# Side-chain swaps in a minibinder for a bacterial transglutaminase-like protein

An arginine projects from a helix at this site, offering both a positive charge and a long stem to lean against. It belongs to the target, a bacterial transglutaminase-like domain-containing protein, and shares the site with tyrosine-rich loops. The binder is an 89-residue helical miniprotein.

Target sequence: MISKLNSKLPNVSNSLEYERVEKISLDLQEILEEIYYKSPAGGCYLIGHCLSEILNEYGLVSRKVTGKLALHIKNTNDKYAKYGIINLKGHYIGNYHTWCEVVINNETYIIDPSLKYNKLALKQYFDIKVNNKIPNLVFSKKANTYIYKYIEDISLECQSMSFLKRISTCRINEIVTKTLEKQNNEIRKAS

Starting binder: MEEEIEEEVEEMMEEVKEQFEQVKKEFKLNKSELKQILKIMFFSKLHEYFFALLLENGGLSNDDLFKEMEKLFKKYWKKLPIEEVLKEK

The two are predicted to dock like this:
């Protein structure tokens, strides 16, 4: 049903589909903040899993991706906060990171709504402030930039899968359903 | 301090030891780097466990999660066989 909405918009551009995916990701952040009262810090696998499920429900080709992440540390010469083992200067602060890929008009984008919470956790636990240009939501064709580096590593998937086994499907379904309901209400209002 | 938490922490310690053996085989890292990585691997597993526990119990604030995790990390940090694990091949 959702894919029919996309097909009914003649001359839909990449920018319109990009805006739709961005809004879905922002709605997911709002739902997560409602459930956790403030911030779901440390939940990147849950967030990536839920987002990929939501995007697939909208008829988009999407998958969660597990790997490594390097975030440039503010006011440093090439030092990074590192999730996973990466040959870069800086600090190891996590084992892995999970995000999403989504295909929009045959182009693959990375999308990561968890950075908002990772930045808060880095400051709180490690006294690390990352580069100000790193957005709260990464949504880009470029996975490797100076300020953030996303490196897929399928060997880390078993670590991320063990975390998901500790979360009930009831909680996952709650997050997915509430985000879908929020999106559907917003689509109706915009019509 | 529940017996269930102690059992889960011991299971997580064994998972970390297994994953750390793969790290040693794959990467050429000095002892200081290996020690830091091992500590972060334990910390991350404990953090993930308590995040899941708090989510299942109504989504407590991040402050509560971090406070409980620091308390447990301090408790288990003193008992970690860091030097013993670092000597193993």
């Amino acid at each position: 049903m959702i894919s029919k909405l996309n097909s009914k918009l003649p001359n839909v551009s990449n920018s319109l589909e990009y805006e739709r995916v961005e809004k879905i990701s922002l709605d997911l952040q709002e739902i997560l903040e409602e459930i956790y009262y403030k911030s779901p810090a440390g939940g990147c696998y849950l967030i990536g899993h839920c987002l990929s499920e939501i995007l697939n429900e909208y008829g988009l080709v999407s998958r969660k991706v597990t790997g490594k992440l390097a975030l440039h540390i503010k006011n440093t010469n090439d030092k990074y906060a590192k999730y996973g083992i990466i040959n870069l200067k800086g600090h190891y602060i996590g084992n892995y990171h999970t995000w999403c890929e989504v295909v929009i008009n045959n182009e693959t984008y990375i999308i990561d709504p968890s950075l908002k919470y990772n930045k808060l956790a880095l400051k709180q636990y490690f006294d690390i402030k990352v580069n100000n240009k790193i957005p709260n939501l990464v949504f880009s064709k470029k996975a490797n930039t100076y300020i953030y580096k996303y490196i897929e590593d399928i060997s880390l998937e078993c670590q991320s899968m063990s975390f998901l086994k500790r979360i009930s499907t009831c909680r996952i379904n709650e997050i997915v359903t509430k985000t879908l309901e929020k999106q559907n209400n917003e689509i109706r209002k915009a019509s | 301090m529940e017996e269930e938490i102690e059992e889960e922490v011991e299971e997580m310690m064994e998972e970390v030891k297994e994953q750390f053996e793969q790290v040693k085989k794959e990467f050429k890292l000095n002892k200081s780097e290996l020690k830091q990585i091992l500590k972060i691997m334990f910390f991350s597993k404990l953090h993930e466990y308590f995040f899941a526990l708090l989510l299942e119990n109504g989504g407590l604030s991040n402050d509560d999660l971090f406070k409980e995790m620091e308390k447990l990390f301090k408790k288990y940090w003193k008992k970690l066989p860091i030097e013993e694990v670092l000597k193993e091949k």

All structures and binding outcomes here come from computer prediction, not from laboratory measurement. Each candidate makes one or more swaps in the running best, initially the starting binder, and is compared with it.

## F27L/F51W

Q: Is it true that F27L/F51W would leave binding unaffected?

A: No, binding is predicted to drop. The binder's Leu27 meets the target's Ile85, as Phe27 does. Trp51, in the binder's second helix, loses phenylalanine's contact with the target's Ala41 and Gly42. The larger ring may fit that loop poorly, though either swap could be responsible.

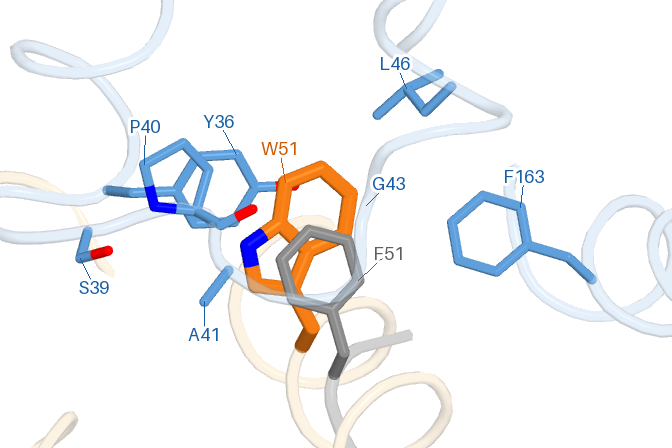
F51W near the target's Tyr36, Pro40 and Phe163, with the old side chain gray, the new one orange and target residues blue. Only one of the repeated predictions is pictured each time, with dashes for its possible hydrogen bonds; the discussion ignores those that don't recur across predictions.

## E48I

Q: Could E48I boost affinity for the target?

A: No, it is expected to reduce binding. Glu48, in the binder's second helix, lies against the target's Tyr96 and Phe163 and hydrogen-bonds to Tyr96. Isoleucine touches both rings but has no polar tip, so the lost bond is a likely cost.

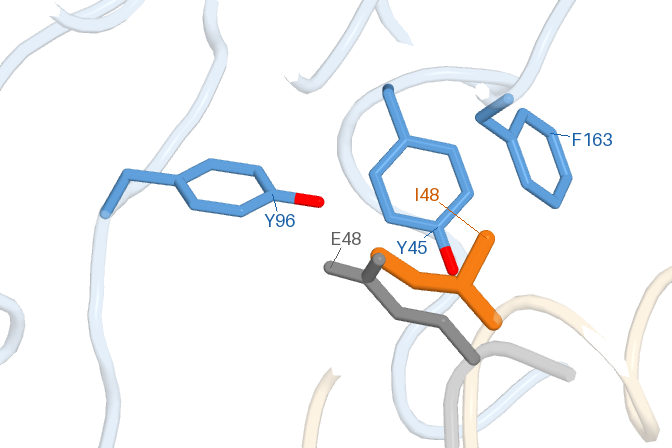
E48I with the target's Tyr45, Tyr96 and Phe163.

## F27Y

Q: What's the binding verdict on F27Y?

A: Favorable: stronger predicted binding. In the loop after the binder's first helix, tyrosine preserves phenylalanine's contact with the target's Ile85, while its hydroxyl hydrogen-bonds to the target's Lys68. Adding a bond without giving up the ring probably explains the gain. This candidate becomes the running best.

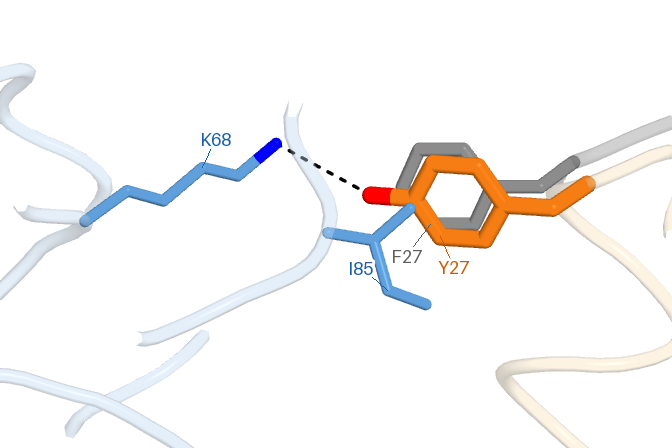
F27Y with the target's Lys68 and Ile85.

## F20R

Q: Does F20R make this a better binder?

A: No, a worse one in the model. Neither residue at this position in the binder's first helix touches the target consistently, so contacts do not explain the result. Replacing a hydrophobic ring with a charge may disturb the binder's own fold.

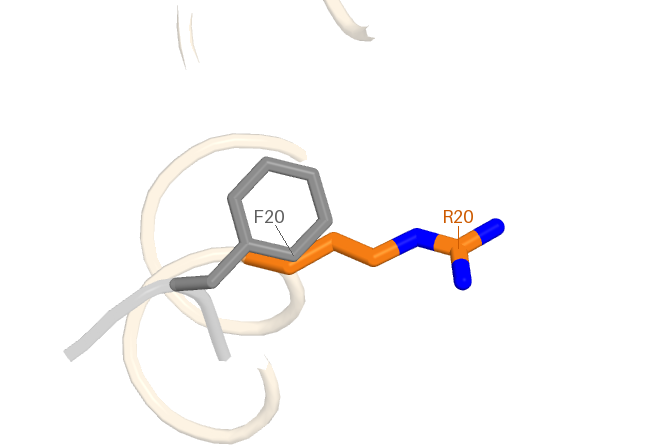
F20R, with no target residue near enough to draw.

## L55E/L65M

Q: Is L55E/L65M bad news for binding?

A: Yes, predicted binding suffers badly. The binder's Leu55 nestles among the target's Tyr36, Leu46, Ile167 and Arg171. Glutamate loses Tyr36, Leu46 and a backbone hydrogen bond to Arg171, though it bonds to the target's Ser168 backbone. The binder's residue 65 only grazes the target in either form. A charge in a largely hydrophobic niche is the likelier cause, but the swaps are not tested separately.

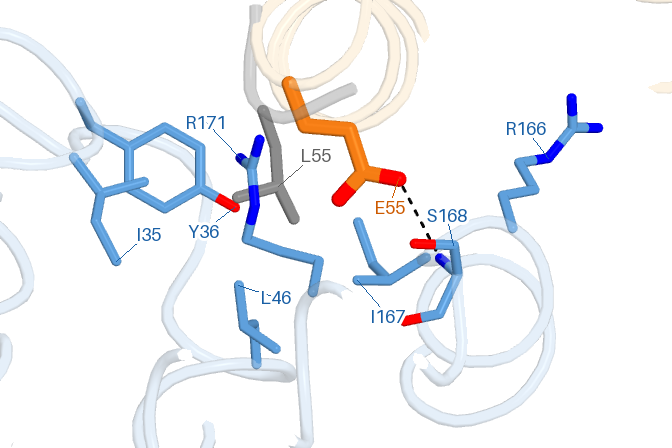
L55E with the target's Tyr36, Leu46, Ile167, Ser168 and Arg171.

## I40L

Q: Is it true that I40L would leave binding unchanged?

A: No, the model predicts a large drop. Ile40, in the binder's second helix, fits against the target's Tyr92, Ile93, Gly94 and Phe126, whereas leucine retains only Tyr92. The binder's Phe43 also leaves the target's Tyr125. These side chains are equal in size but branch differently, which suggests that shape matters here.

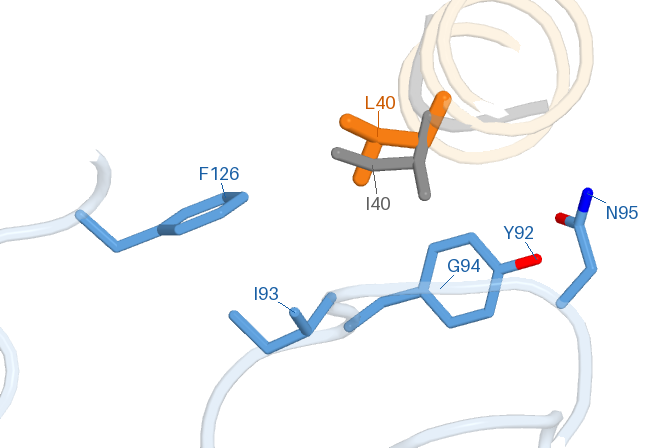
I40L with the target's Tyr92, Ile93, Gly94 and Phe126.

## F43Y/F51H/F66Y

Q: Could F43Y/F51H/F66Y strengthen binding?

A: No, modelled binding weakens. The binder's Phe43 rests against the target's Tyr125 and Phe126, but Tyr43 finds no lasting contact. Its His51 hydrogen-bonds to the target's Tyr36 while losing Pro40 and Phe163, and its Tyr66 stays on Tyr125. More polar rings may suit these surfaces less well, although no single swap can be blamed.

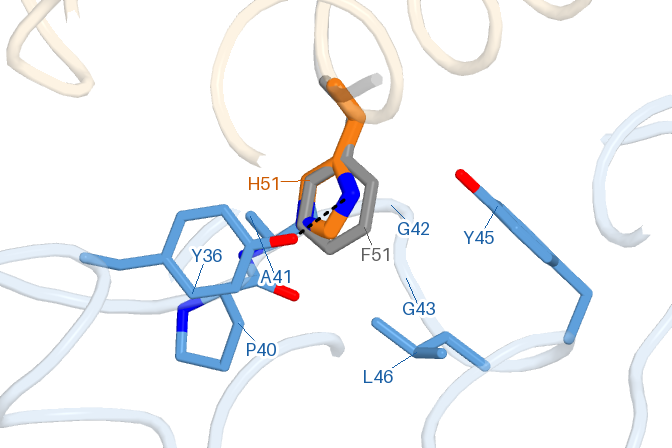
F51H with the target's Tyr36, Pro40, Gly42 and Gly43.

## M12F/M69Y

Q: What's the binding verdict on M12F/M69Y?

A: Unfavorable: weaker computed binding. In the binder's first helix, Met12 skims the target's Arg166, while Phe12 reaches the target's Phe163. Binder residue 69 only brushes the target's Tyr125 either way. Meanwhile the binder's Phe51 loses Phe163, and its His47 loses a hydrogen bond to Tyr125. The new rings may disturb existing contacts more than they add.

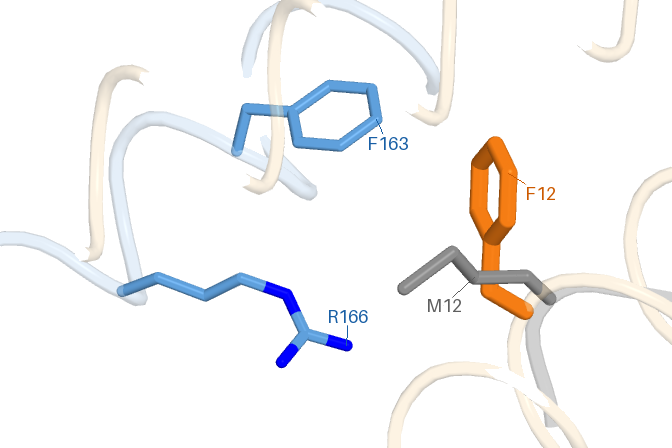
M12F with the target's Phe163 and Arg166.

## I40F

Q: Does I40F make this a better binder?

A: No, it is predicted to be far worse. Like isoleucine, the binder's Phe40 touches the target's Tyr92, Ile93 and Phe126, but it misses Gly94. The binder's His47 also loses its bond to the target's Tyr125. As with leucine, being hydrophobic seems insufficient without the matching shape.

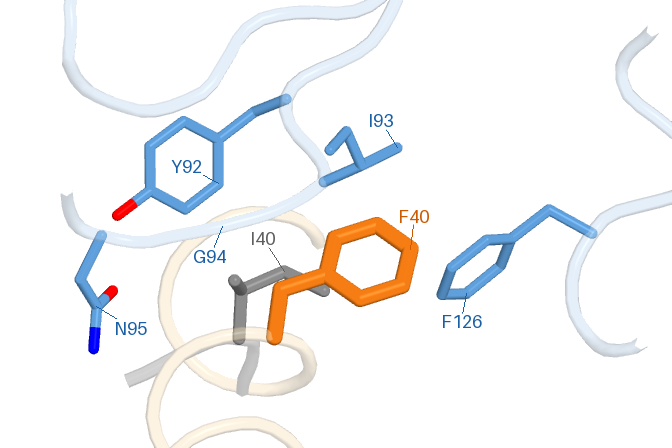
I40F with the target's Tyr92, Ile93, Gly94 and Phe126.

## Y49D

Q: Is Y49D bad news for binding?

A: Yes, expected binding falls. Tyr49, in the binder's second helix, leans on the target's Arg166. Aspartate keeps contact and adds a salt bridge, yet fares worse. Perhaps a broad ring suits the arginine better than another charge, since the binder's Glu8 already pairs with it.

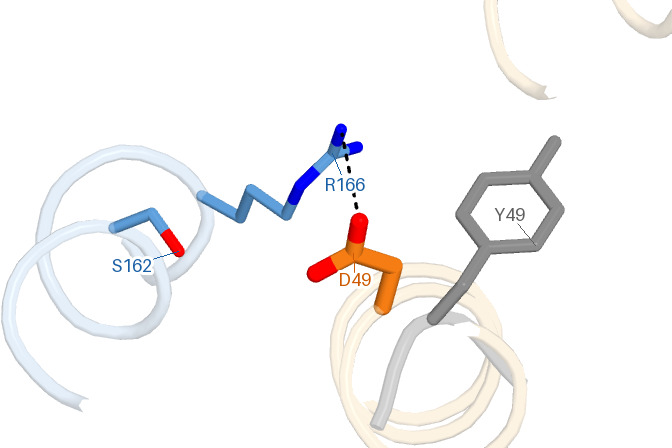
Y49D with the target's Ser162 and Arg166.

## E8Y/I40L

Q: Is it true that E8Y/I40L would leave binding unaffected?

A: No, the prediction is a drop. The binder's Tyr8 touches the target's Arg166 without glutamate's salt bridge, and the binder's Glu11 forms one instead. Its Leu40 holds the target's Tyr92, Ile93 and Phe126 this time, but again misses Gly94. I40L is unfavorable alone, so this result need not count against E8Y.

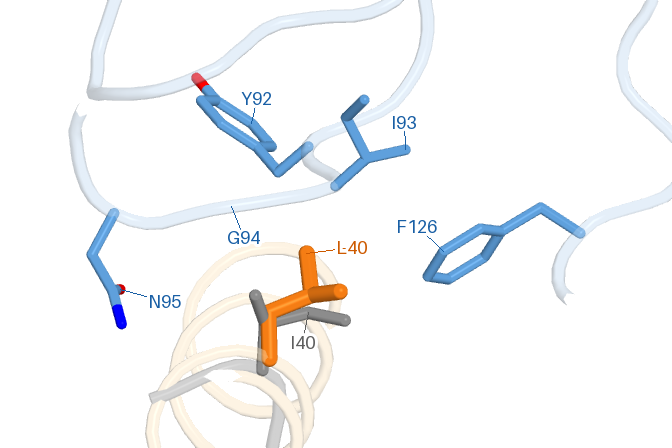
I40L, made alongside E8Y, with the target's Tyr92, Ile93, Gly94 and Phe126.

## M12V/Q19H/K45S

Q: Could M12V/Q19H/K45S boost affinity?

A: Yes, it is expected to. The binder's Val12 grazes the target's Arg166 as methionine does, and its His19 takes over glutamine's contact with the target's Gln159. Where the binder's Lys45 only skims the target's Gln159 and Ser162, the short Ser45 hydrogen-bonds to Asn95. The binder's Glu11 also gains a salt bridge to Arg166, and its Glu15 a hydrogen bond to Ser162. These polar links may outweigh contacts lost elsewhere. The swaps share the credit and all enter the running best.

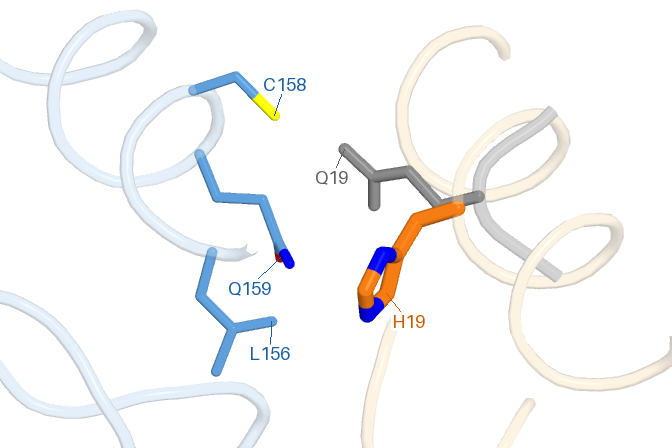
Q19H with the target's Leu156, Cys158 and Gln159.

## F20R

Q: What's the binding verdict on F20R in this running best?

A: Unfavorable: much weaker predicted binding. Again neither side chain has a lasting target contact, though the binder's Ser45 loses its bond to the target's Asn95. Poor results in both backgrounds suggest that Phe20 supports the binder's shape.

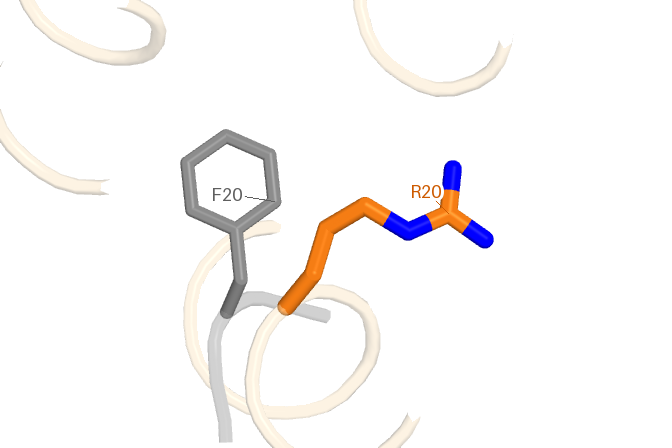
F20R, with no target residue within drawing distance.

## L60A

Q: Does L60A make this a better binder?

A: No, it is about the same in the model. Leu60, in the loop after the binder's second helix, just brushes the target's Ile35. With alanine, their backbones form a hydrogen bond, which may offset the smaller side chain. The swap is not carried forward.

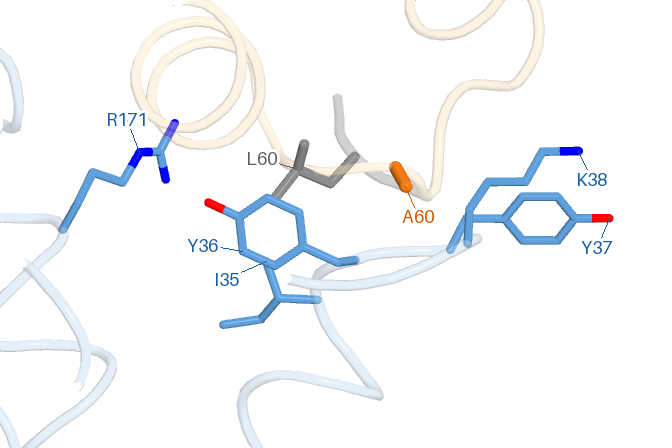
L60A with the target's Ile35, Tyr36 and Tyr37.

## E11W/Y27W/L29A

Q: Is E11W/Y27W/L29A bad news for binding?

A: Yes, predicted binding suffers. The binder's Trp11 touches the target's Arg166, but the salt bridges from binder residues 11 and 15 disappear. Its Trp27 keeps the target's Ile85 without tyrosine's bond to Lys68, and its Ala29 gives up leucine's faint touch on Ile85. The lost polar links are plausible causes, though their effects cannot be separated.

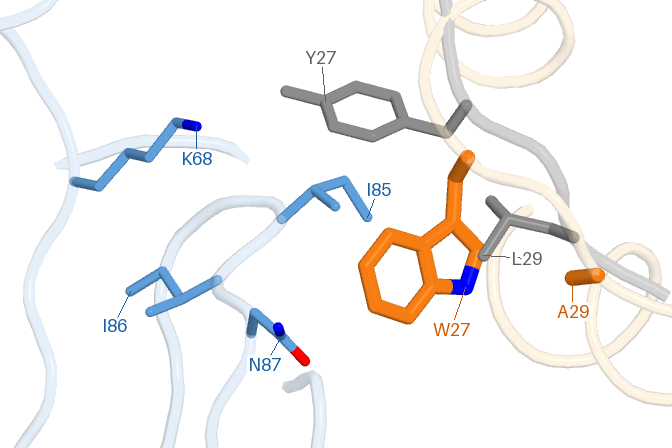
Y27W and L29A with the target's Lys68, Ile85, Ile86 and Asn87.

## G59K/E70M

Q: Is it true that G59K/E70M would leave binding unchanged?

A: No, binding is predicted to rise. The binder's loop residue 59 has no consistent target contact as glycine or lysine. In its third helix, Met70 grazes the target's Tyr125, which Glu70 does not. The binder's His47 regains its hydrogen bond to Tyr125 but loses the target's Ala41 and Gly42. These mixed changes do not clearly explain the gain. Both swaps are kept.

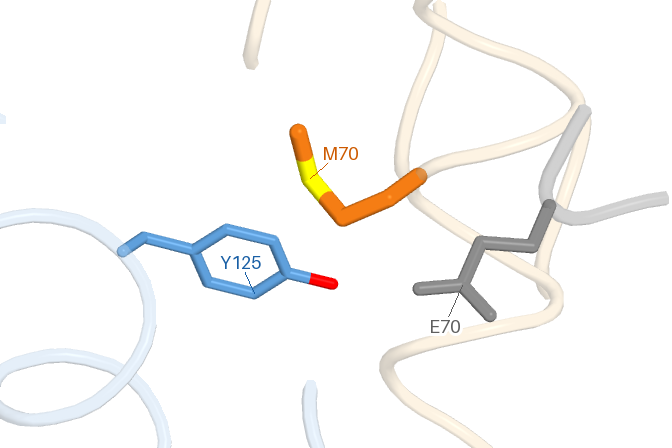
E70M beside the target's Tyr125, with the old binder overlaid on the new pose.

## The resulting design

The overall best combines M12V/Q19H/F27Y/K45S/G59K/E70M. It is predicted to bind far better than the starting binder, with a confidently modelled interface.

Final binder: MEEEIEEEVEEVMEEVKEHFEQVKKEYKLNKSELKQILKIMFFSSLHEYFFALLLENGKLSNDDLFKEMMKLFKKYWKKLPIEEVLKEK

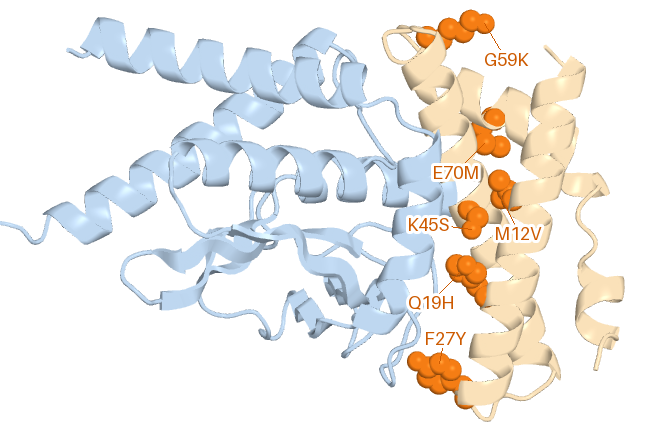
The final complex, with the target pale blue, the binder pale orange and side chains changed from the start as orange spheres.

## What this target wants

The predictions favor closely fitted hydrophobic side chains along the binder's second helix. Position 40 prefers isoleucine against the target's Tyr92, Ile93, Gly94 and Phe126. On evidence from combined swaps, the binder also does best with Phe43 against the target's Tyr125 and Phe126, Phe51 along its Pro40 to Gly43 loop, and Leu55 between its Tyr36 and Ile167.

Around these, the predictions favor the binder's Tyr27 bonding to the target's Lys68, Glu48 bonding to Tyr96, and Tyr49 lying against Arg166. The final model also pairs glutamates in the binder's first helix with Lys165 and Arg166, and bonds the binder's His47 to Tyr125 and Glu56 to Ser168, though these last positions are never varied.

The modelled results argue against leucine or phenylalanine at binder position 40, isoleucine at 48, aspartate at 49 and, less certainly, a charge at 55. They also favor keeping the binder's Phe20, even though it lies away from the target.